Substitutions in a minibinder against a Nocardia tail assembly chaperone

The starting design was an 87-residue helical minibinder that sat against a tail assembly chaperone from Nocardia, mainly through its second helix.

Target sequence: MTARRLSIKDFEEQALAALGQPPGYTLVLDDDAGEIHIPHPLLVADERLAEIEAVQTGSDLDRDTVTDPDTGAQHSIPATPAAIGGVAAEPTQVRLARAVLGRADHETFLAHGGKSAHVALAWEAMAAEVKAAAPKPSR

Starting design: MSSRFRRRYRLRDIKFKDVKELVREAAREEGVKLSKKKFKTIVLMLWRYIQYLEAEAEAAGGGDDADSDIITEAELMEIIEDFIRYV

The two are predicted to dock like this:
């Protein structure tokens, strides 16, 4: 019996096939302006995934130190109002869409009437399907 | 006709105990159970945000907008719901 050898691409195709999912969504822009691809979470490079996770946890935001009035203890919390580098942060959905699409594609998407919320929704839907499809231990 | 969402607060009158109760109420309405850590974080975020709003109202001080230091319960609940989603 010969051990199986799979390229990285073949492995990714098998993983997506096992989930019954496509390699992402393609958004067709109005007026023949082209297409924007929302990648599947399993196909996203590690550095892009880290950017996405930073937005989702708010770890891309500045931090405030706040004293709990009941205890006197200091706590680190996300900046309130939200800020990055001392400047008001864009809404979470906008930052998430940029992380998912990359800056250039996000700018093109917005320039043709795209809504960041739609990208955020598509990403979250795919991620939820991945989590739901995970094997559950039978006891 | 009464609705708690029509209740109005003067920012300087909101106490830390009120902030805790508002967060509990918002979590209850969302059907969300908050861990002690998440609850404290959201409470402190709202407390900090109210201080920010007070500072903005004072900076706008010239006394020409009497409602600048007023916030409704509905507005507070919306803010807390946002914090619950992001923490």
């Amino acid at each position: 019996m010969t051990a199986r050898r799979l390229s990285i691409k073949d492995f990714e195709e098998q993983a997506l096939a096992a989930l019954g999912q496509p390699p992402g969504y393609t958004l067709v822009l109005d007026d023949d302006a082209g297409e924007i691809h929302i990648p599947h979470p399993l196909l996203v490079a590690d550095e892009r995934l880290a950017e996405i996770e930073a937005v989702q946890t708010g770890s891309d935001l500045d931090r405030d130190t706040v004293t709990d009035p009941d205890t006197g203890a200091q706590h680190s919390i996300p900046a309130t109002p939200a800020a990055i580098g001392g400047v008001a942060a864009e809404p979470t959905q906008v930052r998430l869409a940029r992380a998912v699409l990359g800056r250039a594609d996000h700018e093109t998407f917005l320039a043709h009437g795209g809504k960041s919320a739609h990208v955020a929704l598509a990403w979250e839907a795919m991620a939820a399907e991945v989590k739901a499809a995970a094997p559950k231990p039978s006891r | 006709m009464s609705s708690r969402f029509r209740r109005r607060y003067r920012l300087r009158d909101i106490k830390f105990k009120d902030v805790k109760e508002l967060v509990r109420e918002a979590a209850r309405e969302e059907g969300v159970k908050l861990s002690k850590k998440k609850f404290k974080t959201i409470v402190l975020m709202l407390w900090r945000y109210i201080q920010y709003l007070e500072a903005e109202a004072e900076a706008a001080g010239g006394g020409d907008d009497a409602d600048s230091d007023i916030i409704t319960e509905a507005e507070l609940m919306e803010i807390i719901e946002d914090f619950i989603r992001y923490v």

All structures and outcomes here came from computation, and none was measured in an assay.

On binder helix 2, Leu44 lay against the target's strand residues Val66, Asp68, His75 and Ile77, with Met45 beside it on Ile77 and Pro78. The binder's Lys40 and Arg48 formed salt bridges with target Asp68 and Asp64, respectively. From helix 1, Phe16 covered target Asp68, Pro69 and Asp70, and Lys20 paired with Asp70. Binder Trp47 rested on target Pro69, while binder Tyr49, Tyr52 and Phe83 lined the target loop containing Thr80 and Pro81. Each step modified the best design so far, called the reference.

In step 1, incorporating Phe16 to Tyr was predicted to leave affinity about the same. The ring still lay on target Pro69 and Asp70, and its packing against Asp68 became a hydrogen bond. An added hydroxyl has to compete with water for such a partner, which may be why it gained nothing. Phe16 stayed.

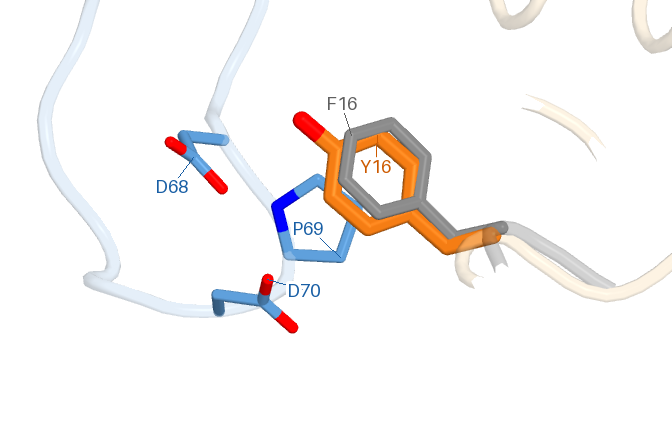
Binder Phe16 to Tyr, with the old side chain in gray, the new one in orange and target Asp68, Pro69 and Asp70 in blue. Here and below, any dashes link polar atoms that lie close in one sampled model; only those that persist from model to model count as bonds in the text.

Step 2 combined Tyr49 to His with Tyr86 to Glu, and the pair roughly matched the reference in predicted binding. The smaller histidine kept target Thr80 but no longer reached Pro81. Binder Tyr86 had only grazed target Thr57, and glutamate found no lasting partner. Neither lost contact seemed to matter much in this design, and the pair was not adopted.

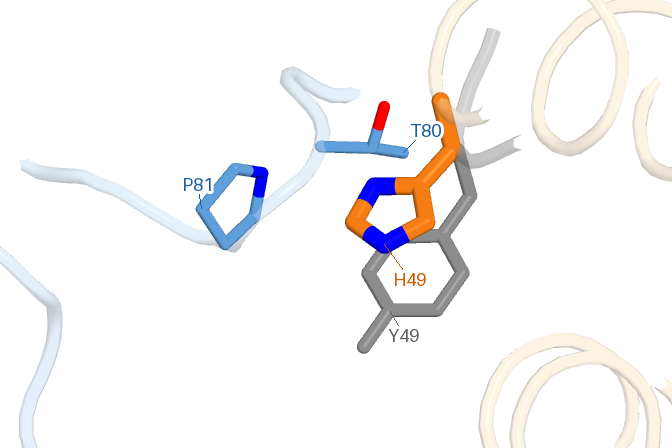
Binder Tyr49 to His beside target Thr80 and Pro81.

The binder bearing Lys20 to Met, in step 3, was modelled as sticking to the target less well than the reference. Methionine has a similar reach to lysine but no charge, and the salt bridge with target Asp70 dwindled to a glancing touch. That exchange plausibly contributed to the loss, and lysine was retained.

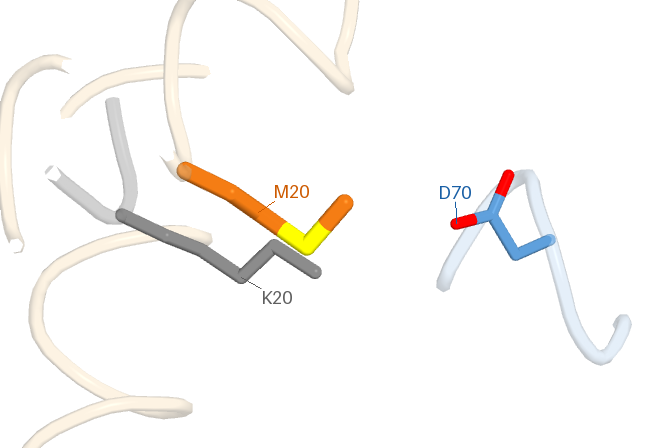
Binder Lys20 to Met near target Asp70.

In step 4, Leu44 to Arg appeared strongly unfavorable to predicted binding and was discarded. Leucine had fitted among target Val66, Asp68, His75 and Ile77, whereas the arginine variant could not be placed reliably on the target. A long, charged side chain probably suited the valine and isoleucine surface poorly, even with an aspartate nearby.

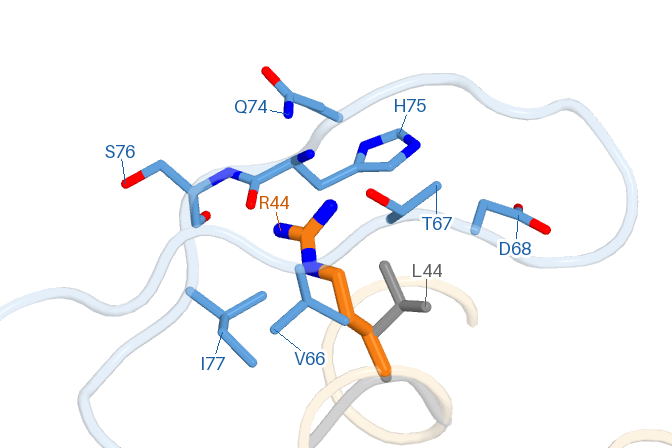
Binder Leu44 to Arg, laid onto the earlier design's pose, among target Val66, Asp68, His75 and Ile77.

With Arg85 to Pro, in step 5, the target was expected to be held more tightly. The arginine, on helix 3, had no stable partner, and proline only brushed target Gln56 and Thr57. The larger change was next door, where binder Tyr86 now packed against target Thr57 and hydrogen bonded to Thr92 and Arg95. Proline restricts the backbone, so it may have helped by positioning its neighbor. This became the reference.

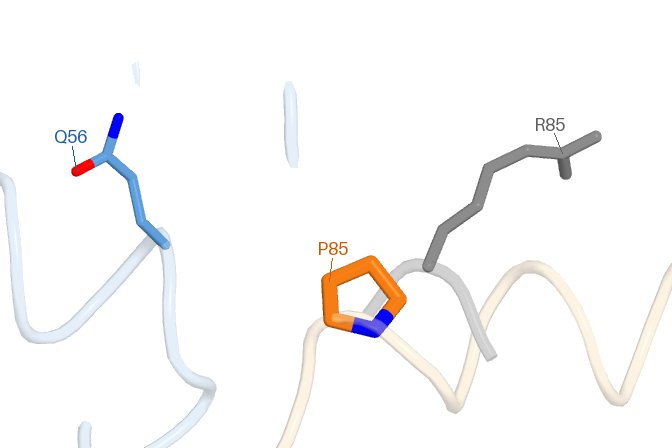
Binder Arg85 to Pro near target Gln56.

Incorporating Arg48 to Lys in step 6 was predicted to boost affinity. Lysine preserved the salt bridge to target Asp64 and the packing against Val66 and Thr80, and added a hydrogen bond to the Thr80 backbone. Binder Tyr86 meanwhile gained target Pro78 and lost its bond to Arg95. The compact amine perhaps fitted this spot better than arginine's broad guanidinium group. Lys48 was carried forward with Pro85.

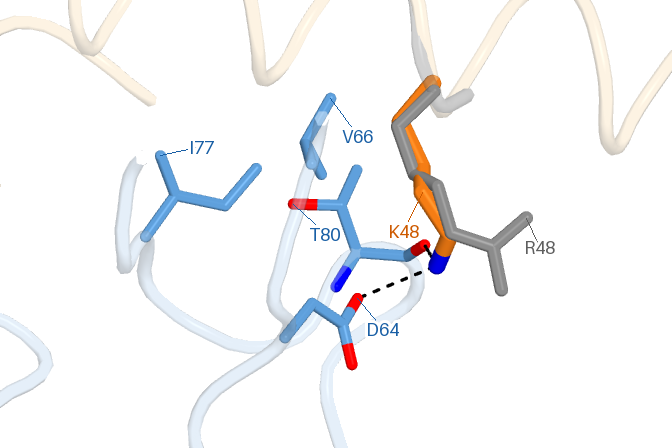
Binder Arg48 to Lys with target Asp64, Val66, Ile77 and Thr80.

Step 7, Met45 to Asn, fell far short of the reference in computed binding. Methionine had covered target Ile77 and Pro78, and with asparagine no dependable arrangement of the complex emerged. A short polar amide was presumably a poor substitute for a flexible, greasy chain on those two nonpolar residues. Met45 stayed.

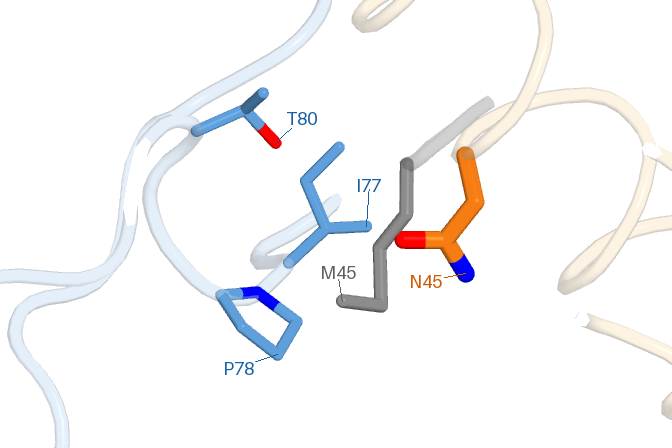
Binder Met45 to Asn with target Ile77, Pro78 and Thr80.

In step 8, the binder carrying Leu44 to Tyr was predicted to stick about as well as the reference. Tyrosine retained leucine's packing partners and added hydrogen bonds to target Asp68 and His75. However, binder Lys40 lost its contacts with those same residues, and binder Thr41 lost target Ile77. The gains and losses seemed to cancel, and leucine was kept.

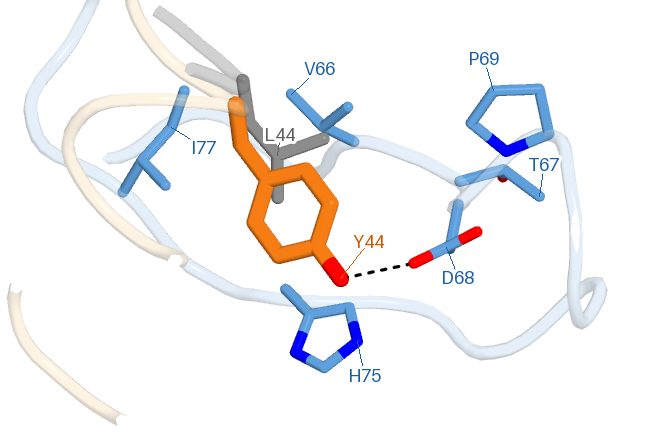
Binder Leu44 to Tyr among target Val66, Asp68, His75 and Ile77.

Lys20 to Gln, in step 9, seemed inconsequential for predicted binding and was not adopted. Like methionine earlier, glutamine gave up the salt bridge and scarcely reached target Asp70, so that charge pair was evidently dispensable here. A polar side chain may suit the position better than methionine, although the reference had also changed between the two tests.

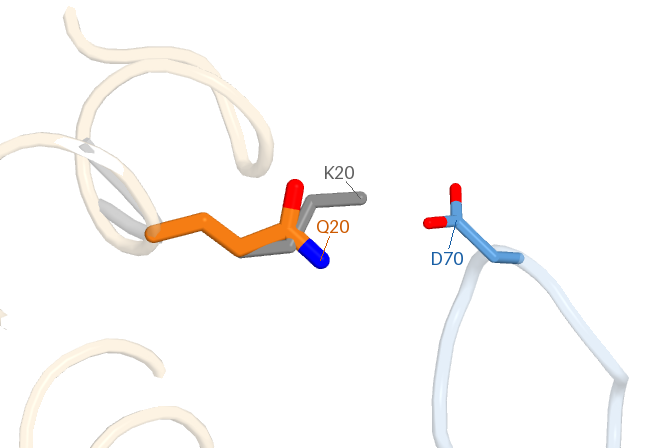
Binder Lys20 to Gln near target Asp70.

With Met45 to Asn and Pro85 to Ala together, in step 10, the target was expected to be held far more weakly. Methionine had lain on target Ile77 and Pro78 and proline had skimmed Gln56 and Thr57, but the variant had no trustworthy placement. Asn45 had already done this alone, so nothing separate could be learned about alanine. Both were dropped.

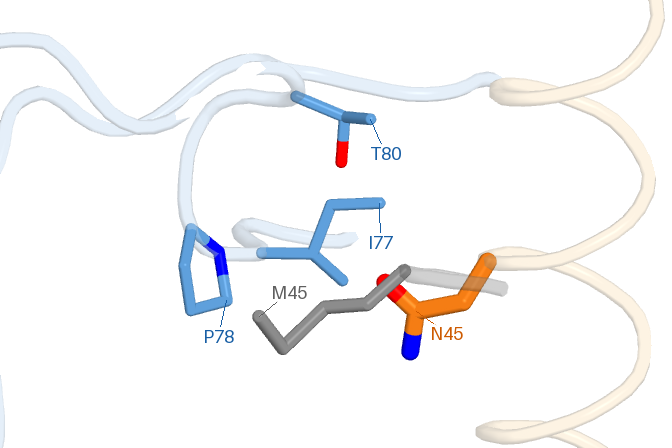
Binder Met45 to Asn, one of the paired substitutions, with target Ile77, Pro78 and Thr80.

In step 11, incorporating Met45 to Tyr and Lys48 to Ala was predicted to reduce affinity sharply. Tyrosine held target Ile77 but lost Pro78, while alanine gave up the Asp64 salt bridge and the Thr80 backbone bond. Binder Thr41 and Leu44 also came off target Ile77, and binder Phe16 off Asp68, although binder Phe83 gained Pro78. The center of the interface seemed to loosen, but the blame could not be divided, and neither substitution was kept.

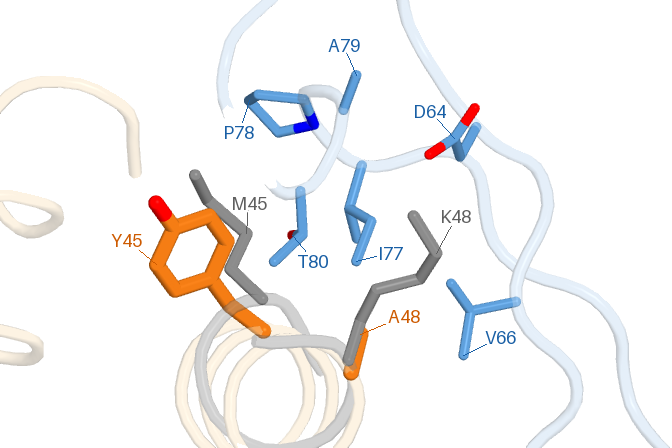
Binder Met45 to Tyr and Lys48 to Ala with target Asp64, Val66, Ile77, Pro78 and Thr80.

Step 12 paired Lys20 to Tyr with Tyr49 to Glu and outperformed the reference in predicted binding. Both positions actually lost contact: Tyr20 had no regular partner in place of target Asp70, and Glu49 only grazed target Thr80. Binder Lys48 rearranged, exchanging its Asp64 salt bridge for packing against target Asp64 and Ile77 and a hydrogen bond to the Thr65 backbone. Binder Lys40 and Thr41 lost target His75 and Ile77, respectively. The new seating of Lys48 may have helped, but the contacts did not reveal which substitution was responsible. Both entered the reference.

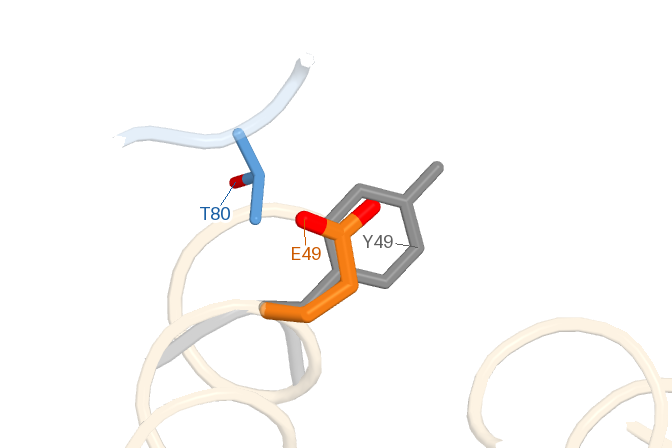
Binder Tyr49 to Glu beside target Thr80, with the old binder laid onto the new pose.

The binder bearing Pro85 to Leu, in step 13, was modelled as sticking far less well than the reference. By now the backbone of Pro85 was hydrogen bonded to target Thr92, and binder Tyr86 lay against target Ala89 and bonded to its backbone. Leucine made no lasting contact, Tyr86 lost Ala89, and binder Lys48 swapped its Thr65 bond for the old Asp64 salt bridge. This fitted the idea that proline shaped the end of helix 3, and it was retained.

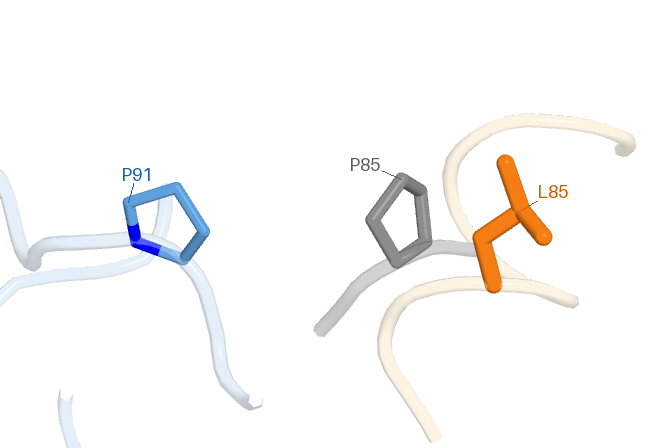
Binder Pro85 to Leu near target Pro91.

In step 14, Phe16 to Tyr with Phe83 to Tyr appeared strongly unfavorable to computed binding. Tyr16 kept its packing and added a hydrogen bond to target Asp68, but Tyr83 nearly lost target Thr80. Binder Pro85 lost its backbone-to-backbone bond with target Thr92, and binder Lys48 shifted from Thr65 and Ile77 toward Asp64 and Thr80. Since Tyr16 had been neutral in the starting design, Tyr83 was the likelier cause, though it was never tested alone. The reference stood.

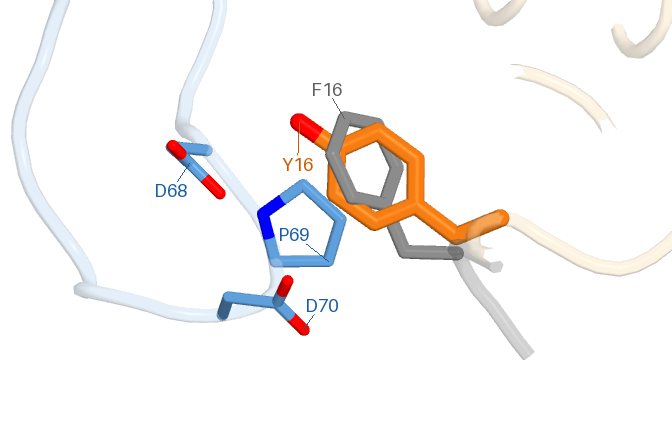
Binder Phe16 to Tyr against target Asp68, Pro69 and Asp70.

With Pro85 to Ser, in step 15, the target was expected to be held more weakly. Serine preserved the backbone bonds to target Thr92, which may explain why it cost less than leucine. Binder Lys48 still lost target Thr65, Val66 and Ile77 while regaining the Asp64 salt bridge, suggesting that position 85 influenced how helix 2 sat. Serine was not adopted.

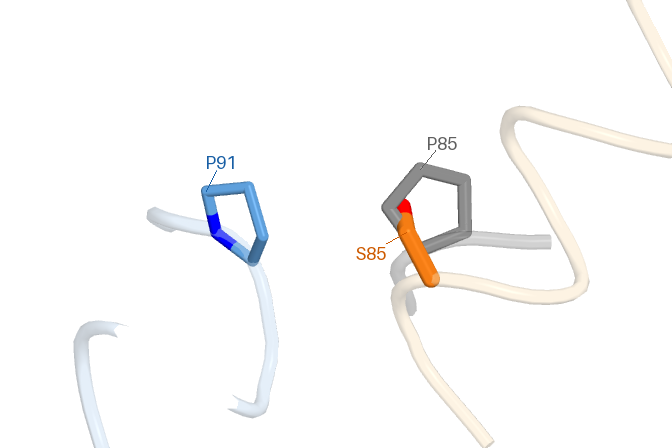
Binder Pro85 to Ser near target Pro91.

Incorporating Pro85 to Asp in step 16 was predicted to reduce affinity greatly. The bonds to target Thr92 disappeared, and binder Tyr86 moved from the target's Ala89 backbone to Pro78, Ala79 and Thr80. Binder Lys48 lost target Thr65 and Val66. The tyrosine's new contacts apparently did not make up for the arrangement it had left, and proline stayed.

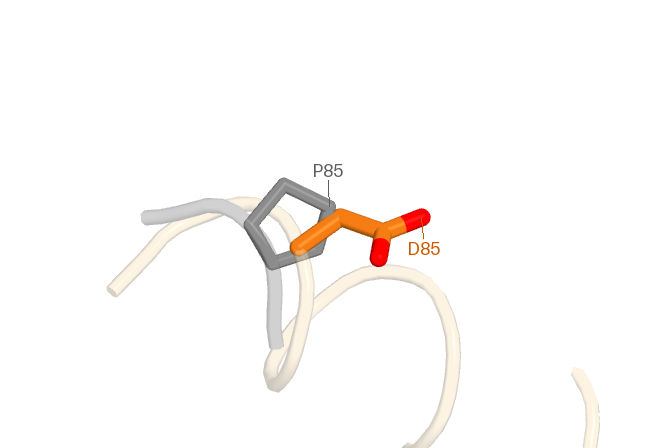
Binder Pro85 to Asp, with the old binder laid onto the new pose and no target residue close enough to draw.

Step 17, Phe16 to Lys, underperformed the reference in predicted binding and was set aside. Lysine formed a salt bridge with target Asp70 and still touched Pro69, but lost the packing against Asp68. Binder Lys48 again traded its Thr65 bond for the Asp64 salt bridge. Despite the two aspartates, this patch seemed to prefer a flat ring over its proline to a complementary charge.

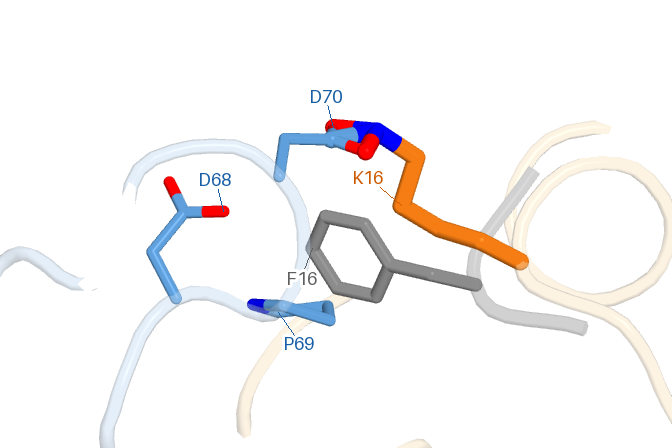
Binder Phe16 to Lys against target Asp68, Pro69 and Asp70.

Leu44 to Ile, in step 18, seemed highly unfavorable to predicted binding. Leucine's fit among target Val66, Asp68, His75 and Ile77 gave way to a complex too uncertain to interpret, so contacts could not explain the result. Isoleucine is equally large and also hydrophobic, but it branches next to the backbone. Because the bulkier tyrosine had been tolerated, shape was a likelier problem than size. Leu44 remained.

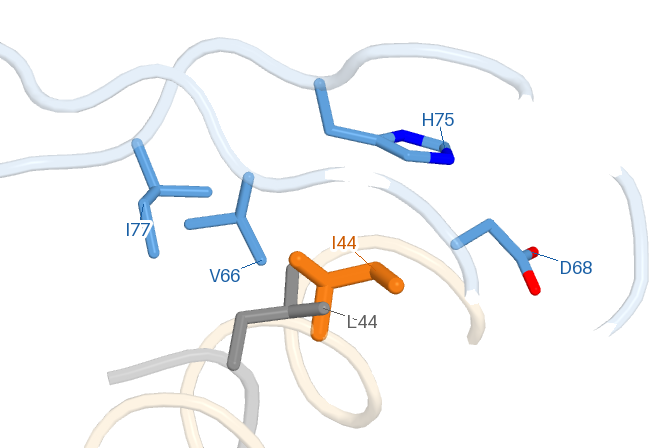
Binder Leu44 to Ile among target Val66, Asp68, His75 and Ile77.

With Lys48 to Asn, in step 19, the target was expected to be held less tightly. Asparagine still met target Val66 and Ile77, but lost Asp64 and the Thr65 backbone bond. It probably lacked the reach, and perhaps the charge, to serve both sets of partners, so lysine was kept.

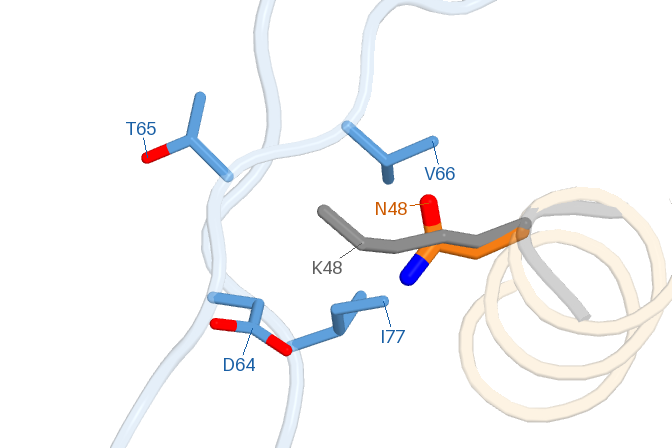
Binder Lys48 to Asn with target Asp64, Thr65, Val66 and Ile77.

The best design overall was the one from step 12, carrying Lys20 to Tyr, Arg48 to Lys, Tyr49 to Glu and Arg85 to Pro. It was predicted to bind far better than the starting design, and its interface was modelled with confidence.

Final design: MSSRFRRRYRLRDIKFKDVYELVREAAREEGVKLSKKKFKTIVLMLWKEIQYLEAEAEAAGGGDDADSDIITEAELMEIIEDFIPYV

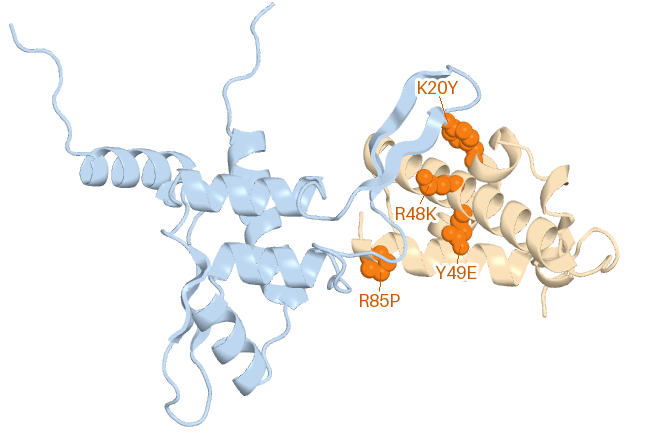
The final complex, with the target in pale blue, the binder in pale orange and the side chains that differ from the start as orange spheres.

For this target, the predictions favored a hydrophobic center on binder helix 2, with Leu44 and Met45 covering target Val66, His75, Ile77 and Pro78. Tyrosine was tolerated at 44, but arginine or isoleucine there, and asparagine at 45, were substitutions to avoid. Binder position 48 did best with lysine, long enough to lie across target Val66 and Ile77 and bond to the Thr65 backbone. Its salt bridge with Asp64 returned in several poorer variants, so that pairing alone was a weak guide.

Around this center, the predictions favored an aromatic ring over lysine at binder position 16, against target Pro69, and did not require a positive charge at 20 or a ring at 49. Binder Lys40 and Trp47 held target Asp68 and Pro69 but were never varied, and phenylalanine looked the safer choice at 83, against target Thr80. At binder position 85, proline was preferred to arginine, serine and especially leucine or aspartate, probably because it presented the backbone to target Thr92 and set binder Tyr86 against the target loop from Ala89 to Pro91.